Mutating a minibinder against a Mycoplasmatota phosphoesterase

The target is a phosphoesterase from Mycoplasmatota: MEILVTSDLHRQVDILATLMKRHPQAQLFLDAGDSERHDFELEPFVTVKGNCDFFIKNKRRIIPLGNHQIYLFHGHFFPLNPNSLAALAKKNHCDIIIHGHTHRPYYLYHQGVHILCPGSPVFPRTKLGATYALIYLTEAEVIVKIMKVNDEQ

The starting binder is: SRRAFKDFSPLEINHLIDQVELAQEALSVGPGSPIVRRNIEGFFEKLVERTRDPEDRRRVEDALRRIKAGFDAGDVDAVQRAQRELLAALRQ

Here is the predicted structure of the unmutated complex.
């Protein structure tokens, strides 16, 4: 299963259709908040409430996927360090945790938890530029890739 | 008595309620975290700046003062009580 992951769109939702077209094999679409839109405007992306979201009510989502479970939230009050993120995921029986807010992409595996921030596909805050992420999921494996929106192919 | 935060739209009120609730959740998870403290204080500081009605602004300033005092004393329950009192005012 291929999962397309975005965050921090800040109204620029047109990028989602572009990314979906690039990844026709993606079967699940997740956004970690701060779209500044209604949740139905992001469909088929499942989203959560960020600090700039007035119209989205779901503060977090727990998404079961076979042997895996994803904790999805924005994280704007939370201490976004590996120990705290791993503890939150484990408390909720999740082996994958995805957050937004920072606009700073990263992936790490820590204490049995896959920790991901996809960055922003529109408003980057790092030298990588505009980013998003892909998750490749099998029963036994979780493979995470940080993707550049403006990679030359 | 007068409805609190009357100058905020219903949409803005619901948003503020959601944010205070998220702050409470973060504090429950990381009660001793200086990052959680900074994020909560920062939210209330911005809310003070955005609140123009003198009575409502005094309410938010009082909540922020009590939050800072609670954090200084290591009294997480005092911080949560200040947040709950603001929530009660927002829900009126």
């Amino acid at each position: 299963m291929e999962i397309l992951v975005t965050s921090d769109l800040h109204r620029q939702v047109d990028i989602l259709a572009t990314l979906m077209k690039r990844h026709p094999q993606a079967q699940l679409f997740l956004d970690a908040g701060d779209s500044e839109r209604h949740d139905f405007e992001l469909e088929p992306f499942v989203t959560v409430k960020g600090n700039c979201d007035f119209f989205i009510k779901n503060k977090r989502r727990i998404i079961p996927l076979g042997n895996h479970q994803i904790y999805l939230f924005h994280g704007h009050f939370f201490p976004l360090n590996p120990n705290s993120l791993a503890a939150l995921a484990k408390k909720n029986h999740c082996d994958i945790i995805i957050h937004g807010h920072t606009h700073r992409p990263y992936y790490l595996y820590h204490q049995g938890v896959h920790i991901l921030c996809p960055g922003s596909p529109v408003f980057p805050r790092t030298k990588l530029g505009a980013t998003y992420a892909l998750i490749y999921l099998t029963e036994a494996e979780v493979i995470v890739k940080i993707m550049k929106v403006n990679d030359e192919q | 008595s007068r409805r609190a935060f009357k100058d905020f739209s219903p949409l803005e009120i619901n948003h503020l309620i959601d944010q205070v609730e998220l702050a409470q959740e973060a504090l429950s998870v990381g009660p001793g975290s200086p990052i959680v403290r900074r994020n909560i204080e920062g939210f209330f500081e911005k809310l003070v700046e955005r609140t123009r009605d003198p009575e409502d602004r005094r309410r938010v300033e009082d909540a922020l003062r009590r939050i800072k005092a609670g954090f200084d004393a290591g009294d997480v329950d005092a911080v949560q009580r200040a947040q709950r009192e603001l929530l009660a005012a927002l829900r009126q």

All structures and outcomes here are computed predictions, and none is a laboratory measurement.

The first mutant changes H to K at position 15, in the binder's first helix. H15 hydrogen-bonds to the target's K49 and D53 backbone and lies against its F54. Placed in the starting design, our baseline, the mutation shifts predicted binding very unfavorably. The model finds no reliable bound arrangement. Lysine probably cannot replace the ring's hydrogen bonds and packing, and it brings positive charge near K49.

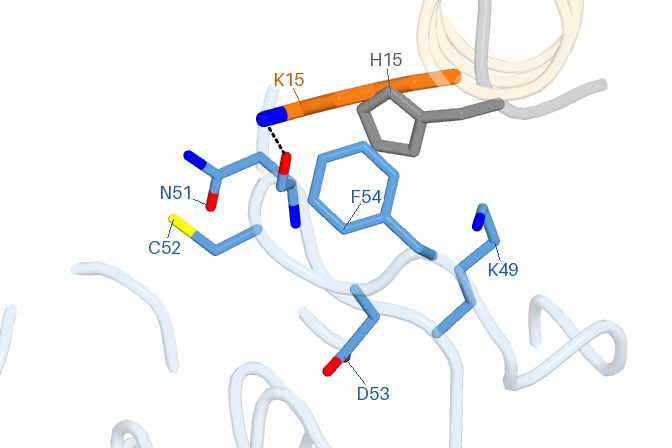
H to K at position 15, with the old side chain gray, the new one orange, and target residues including K49, D53 and F54 blue. Throughout, dashed lines are the polar contacts of just the one model drawn; the discussion ignores those that don't recur across predictions.

Next come Q to E at position 19 and I to T at position 35, in the second helix. Q19 hydrogen-bonds to target H76 and packs against F77, while I35 grazes F78 and P79. Were the binder to take on both, the predicted result would be improved binding. E19 keeps the glutamine's contacts and T35 only brushes F78. Binder E25 gains contact with F78, and binder D18 loses its salt bridge to K49. An acid may suit this lysine-rich surface, but neither mutation can be credited alone. The pair becomes the baseline.

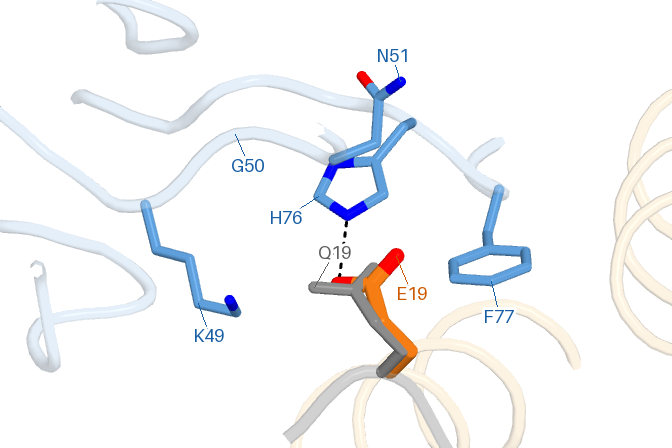
Q to E at position 19, near target K49, H76 and F77.

The next mutation is L to A at position 11, where the first helix rests on target F54 and F55. Should it be made, modelled recognition of the target will deteriorate. A11 reaches only F55. Binder E12 picks up F54 and T35 picks up P79, while E25 leaves F78. Alanine is probably too short to cover both aromatic rings, and L11 stays.

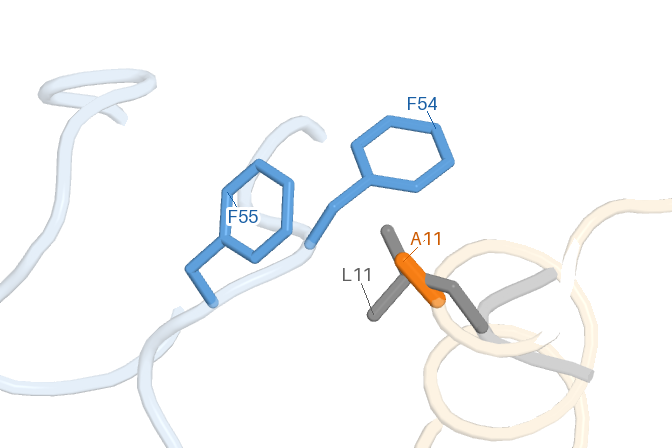
L to A at position 11, beside target F54 and F55.

E to L at position 19 is paired with F to L at position 43, in the second helix. Both original residues lie against target F77, and E19 also hydrogen-bonds to H76. Under these mutations, predicted affinity goes down sharply, with no dependable placement of the binder. Losing the hydrogen bond, shrinking the cover over F77, or both could be responsible. The baseline stands.

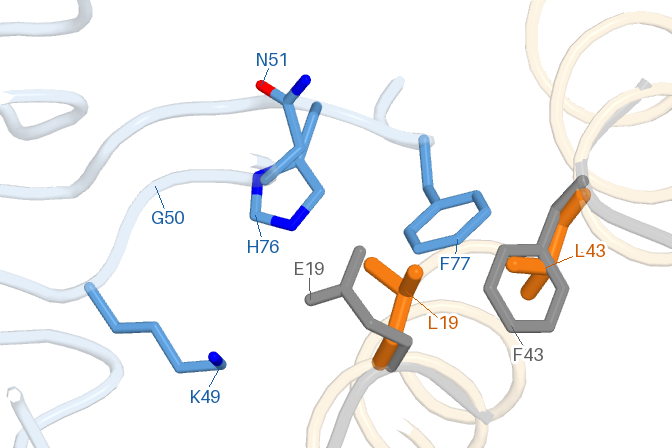
E to L at position 19 and F to L at position 43, laid onto the baseline's pose near target H76 and F77.

The following mutant has V to F at position 29 and L to I at position 86. V29 ends the first helix and touches target F78 and P79, whereas L86, in the fourth helix, makes no stable target contact. Carrying both, the binder is predicted to bind better than the baseline. F29 keeps F78 and extends to S84, A87 and L88 on a target helix, although binder E25 and A26 lose contact with F78. I86 stays out of the interface. The ring's reach over a largely nonpolar patch is the likelier cause, though this pair does not isolate it. Both mutations carry forward.

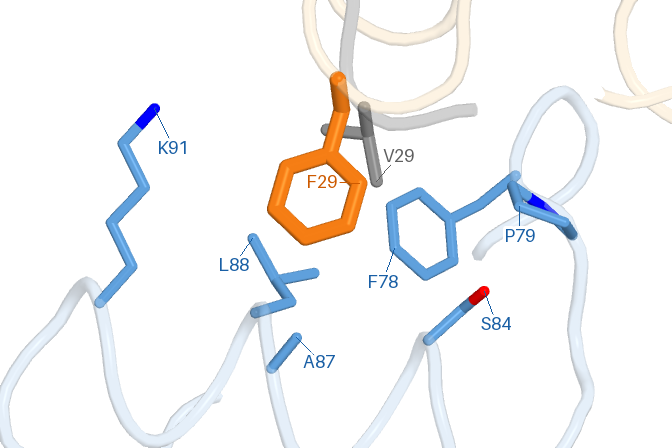
V to F at position 29, among target F78, P79, S84, A87 and L88.

Now E to Y at position 21 accompanies F to L at position 29. E21 forms a salt bridge with target K59, and F29 spans F78, S84, A87 and L88. The modelled complex holds together far less tightly than the baseline. Y21 finds no lasting partner and L29 retains only F78. A charge pair and the reach to the target helix disappear together, so either may contribute. Neither mutation is kept.

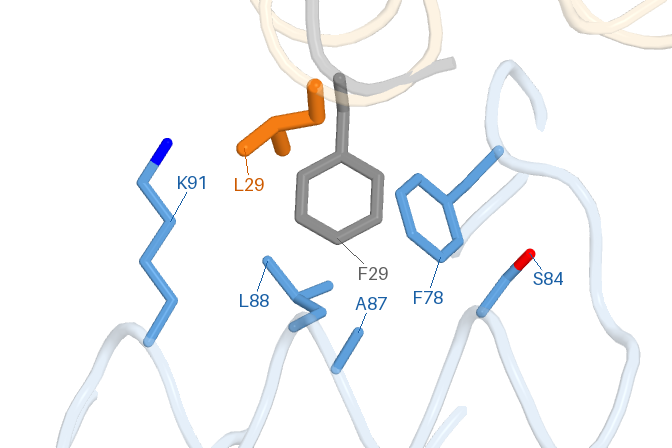
F to L at position 29, with target F78, S84, A87 and L88.

G to A at position 30 falls in the loop after the binder's first helix, where glycine has no persistent target contact. In the baseline, this mutation shifts predicted binding favorably. The new methyl group sits against target P79. It probably adds a little nonpolar packing and may also stiffen the loop. A30 joins the baseline.

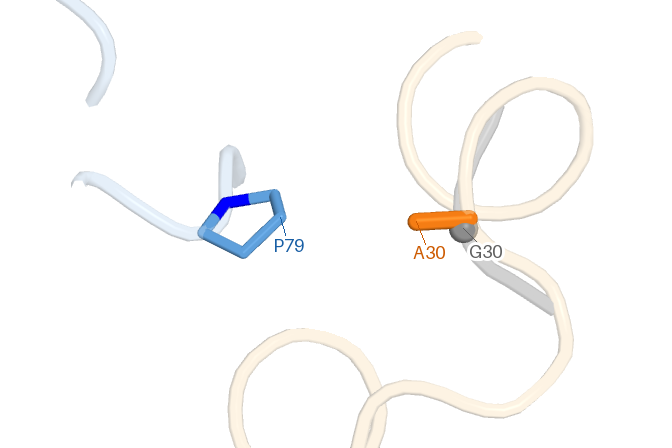
G to A at position 30, next to target P79.

The next mutant combines L to W at position 11 with A to E at position 23, both in the first helix. L11 covers target F54 and F55, and A23 sits against F77. Were the binder to adopt these, the model would expect a large loss of binding. No trustworthy complex emerges. Tryptophan may be too bulky, or glutamate may force a charge against the F77 ring, and the pair cannot distinguish these explanations. Both are dropped.

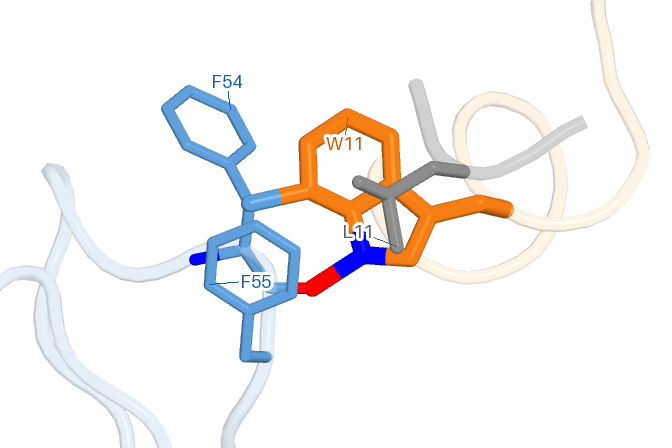
L to W at position 11, beside target F54 and F55.

F to V at position 29 restores the starting residue. In the current baseline, F29 contacts target F78, A87, L88 and K91. Should this reversal be made, predicted recognition will weaken. V29 keeps F78 and L88 but misses A87 and K91. This single mutation shows that phenylalanine itself helps in the model, probably by covering more of the target helix. F29 stays.

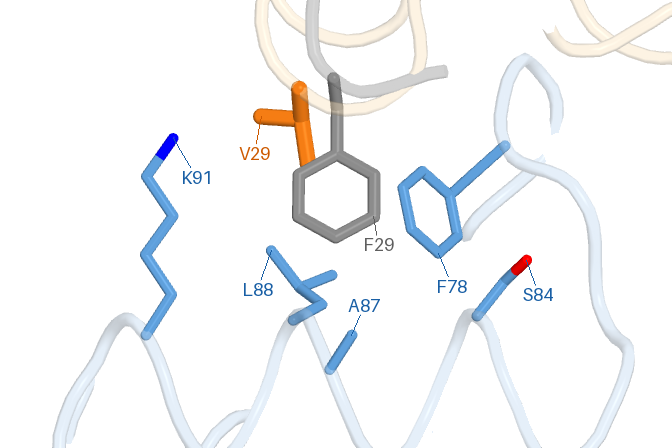
F to V at position 29, with target F78, A87, L88 and K91.

A to M at position 26 comes with F to M at position 29. A26, in the first helix, rests on target F77, and F29 bridges F78 and the target helix. Under this pair, computed affinity falls steeply. M26 touches F77 and F78, but M29 holds only L88. Binder D18 trades its K59 salt bridge for one with K49 and a backbone hydrogen bond to K59, and binder L22 gains H76. Flexible methionine may replace the ring poorly, or added bulk at 26 may displace the helix. The baseline is unchanged.

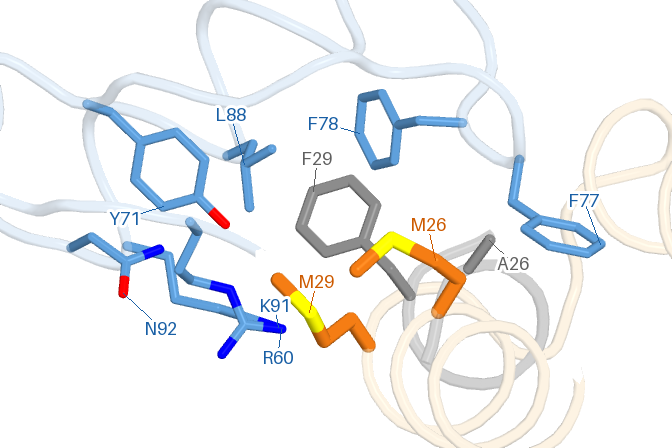
F to M at position 29 and A to M at position 26, near target F77, F78, L88 and K91.

H to L at position 15 is tried with A to R at position 30. H15 engages target K49, D53 and F54, while A30 touches P79. With both mutations, the binder is predicted to bind far worse than the baseline, and its position on the target is uncertain. Leucine cannot make histidine's side-chain hydrogen bonds, which fits the earlier lysine result, but a long, charged arginine beside P79 could also be costly. Neither carries forward.

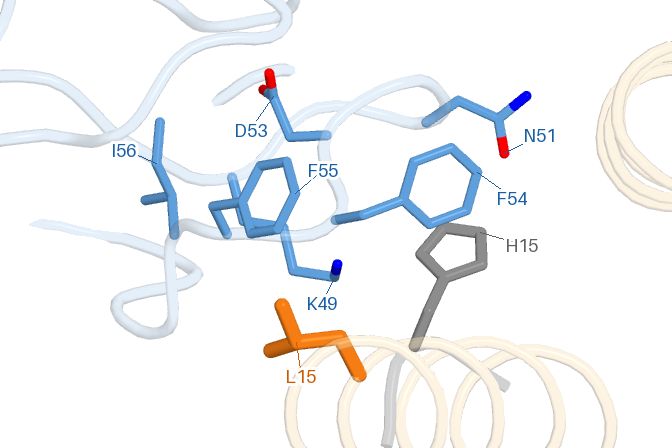
H to L at position 15, near target K49, D53 and F54.

Next are E to L at position 25, in the first helix, and S to G at position 33, in the following loop. E25 forms a salt bridge with target R60, and S33 lies against P79. The predicted complex is much weaker than the baseline. Neither new residue keeps a consistent target contact. Leucine cannot pair with arginine's charge, and glycine removes a side chain and may loosen the loop. Their separate costs are unknown, and both are discarded.

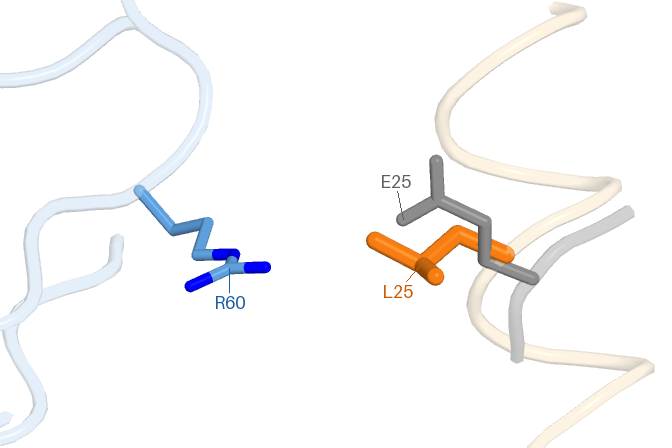
E to L at position 25, opposite target R60.

E to M at position 19 is combined with N to A at position 39. In this baseline, E19 forms a salt bridge with target K49, hydrogen-bonds to H76 and touches F77. N39, in the second helix, hydrogen-bonds to the backbone of H76 and F77 and packs against F77. Together the mutations shift modelled binding unfavorably. M19 still touches K49, H76 and F77, A39 still touches F77, and binder D18 takes up the K49 salt bridge. Packing survives while the hydrogen bonds vanish, which likely explains the decline. The baseline holds.

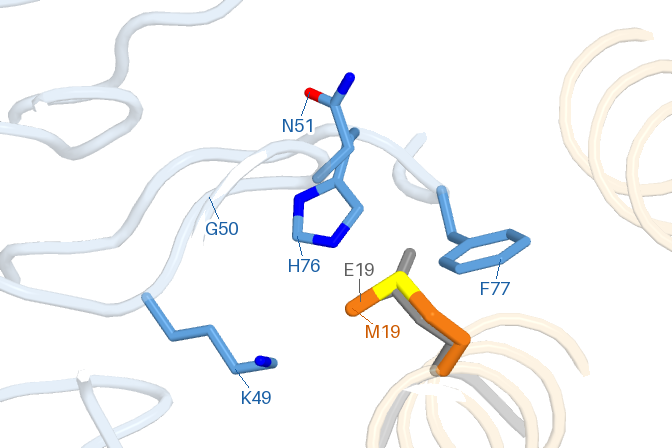
E to M at position 19, among target K49, H76 and F77.

Another mutant has E to Y at position 19 and A to I at position 23. E19 engages target K49, H76 and F77, and A23 lies against F77. Were both introduced, the expected result would be a major loss of binding. Y19 merely rests on H76, and I23 hardly reaches F77 despite its size. Binder D18 pairs with K49, but A30 leaves P79 and N39 loses its hydrogen bonds to the target backbone. The larger side chains may push the binder off this loop. Neither is kept.

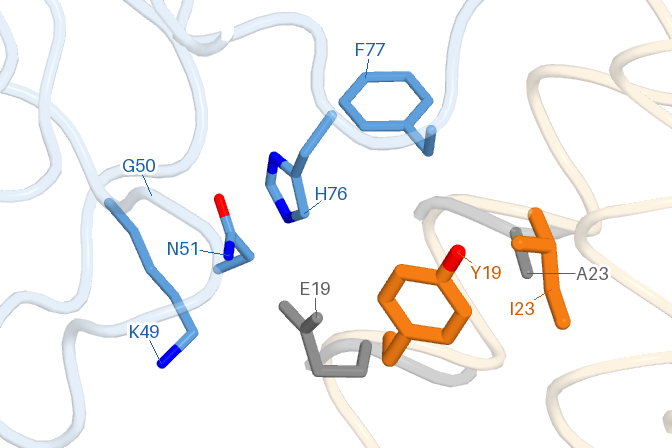
E to Y at position 19 and A to I at position 23, near target K49, H76 and F77.

E to Q at position 19 removes the charge that pairs with target K49, at a residue that also contacts H76 and F77. Should it be made, predicted recognition will continue about unaltered. Q19 keeps the H76 hydrogen bond and F77 packing, and binder D18 takes over the K49 salt bridge. Shape and hydrogen bonding appear to matter more here than charge, so the earlier gain from E19 with T35 cannot simply be assigned to the acid. The baseline keeps E19.

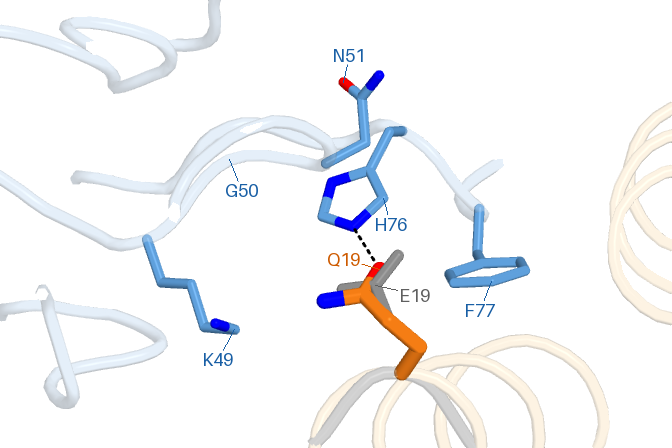
E to Q at position 19, with target K49, H76 and F77.

The best design overall carries E19, F29, A30, T35 and I86. It is predicted to bind far better than the start, with a confidently modelled interface.

Its sequence is: SRRAFKDFSPLEINHLIDEVELAQEALSFAPGSPTVRRNIEGFFEKLVERTRDPEDRRRVEDALRRIKAGFDAGDVDAVQRAQREILAALRQ

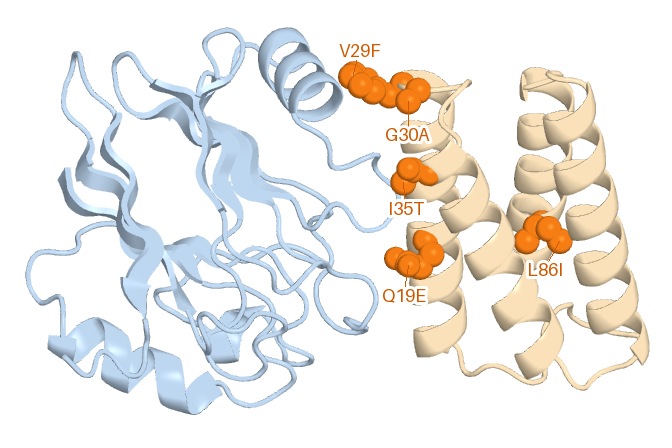
The final complex, with the target pale blue, the binder pale orange and the side chains that differ from the start as orange spheres.

The predictions favor a binder whose first helix covers the target's exposed phenylalanines while pairing with nearby basic residues. Single mutations give the clearest support for leucine at 11 over target F54 and F55, histidine at 15 against K49, D53 and F54, phenylalanine at 29 across F78 and the target helix, and alanine at 30 against P79. Position 19 accepts glutamate or glutamine, both of which hydrogen-bond to H76.

Paired mutations give less direct support for keeping binder E21 and E25 opposite target K59 and R60, small A23 and A26 and aromatic F43 against F77, S33 beside P79, and N39 bonded to the target backbone. Binder D18, L22 and V36 also contact the target but are untested. The predictions argue against shrinking 11 or 29, replacing hydrogen-bonding or acidic contacts with hydrophobic side chains, and adding bulk or charge where the binder's alanines meet F77.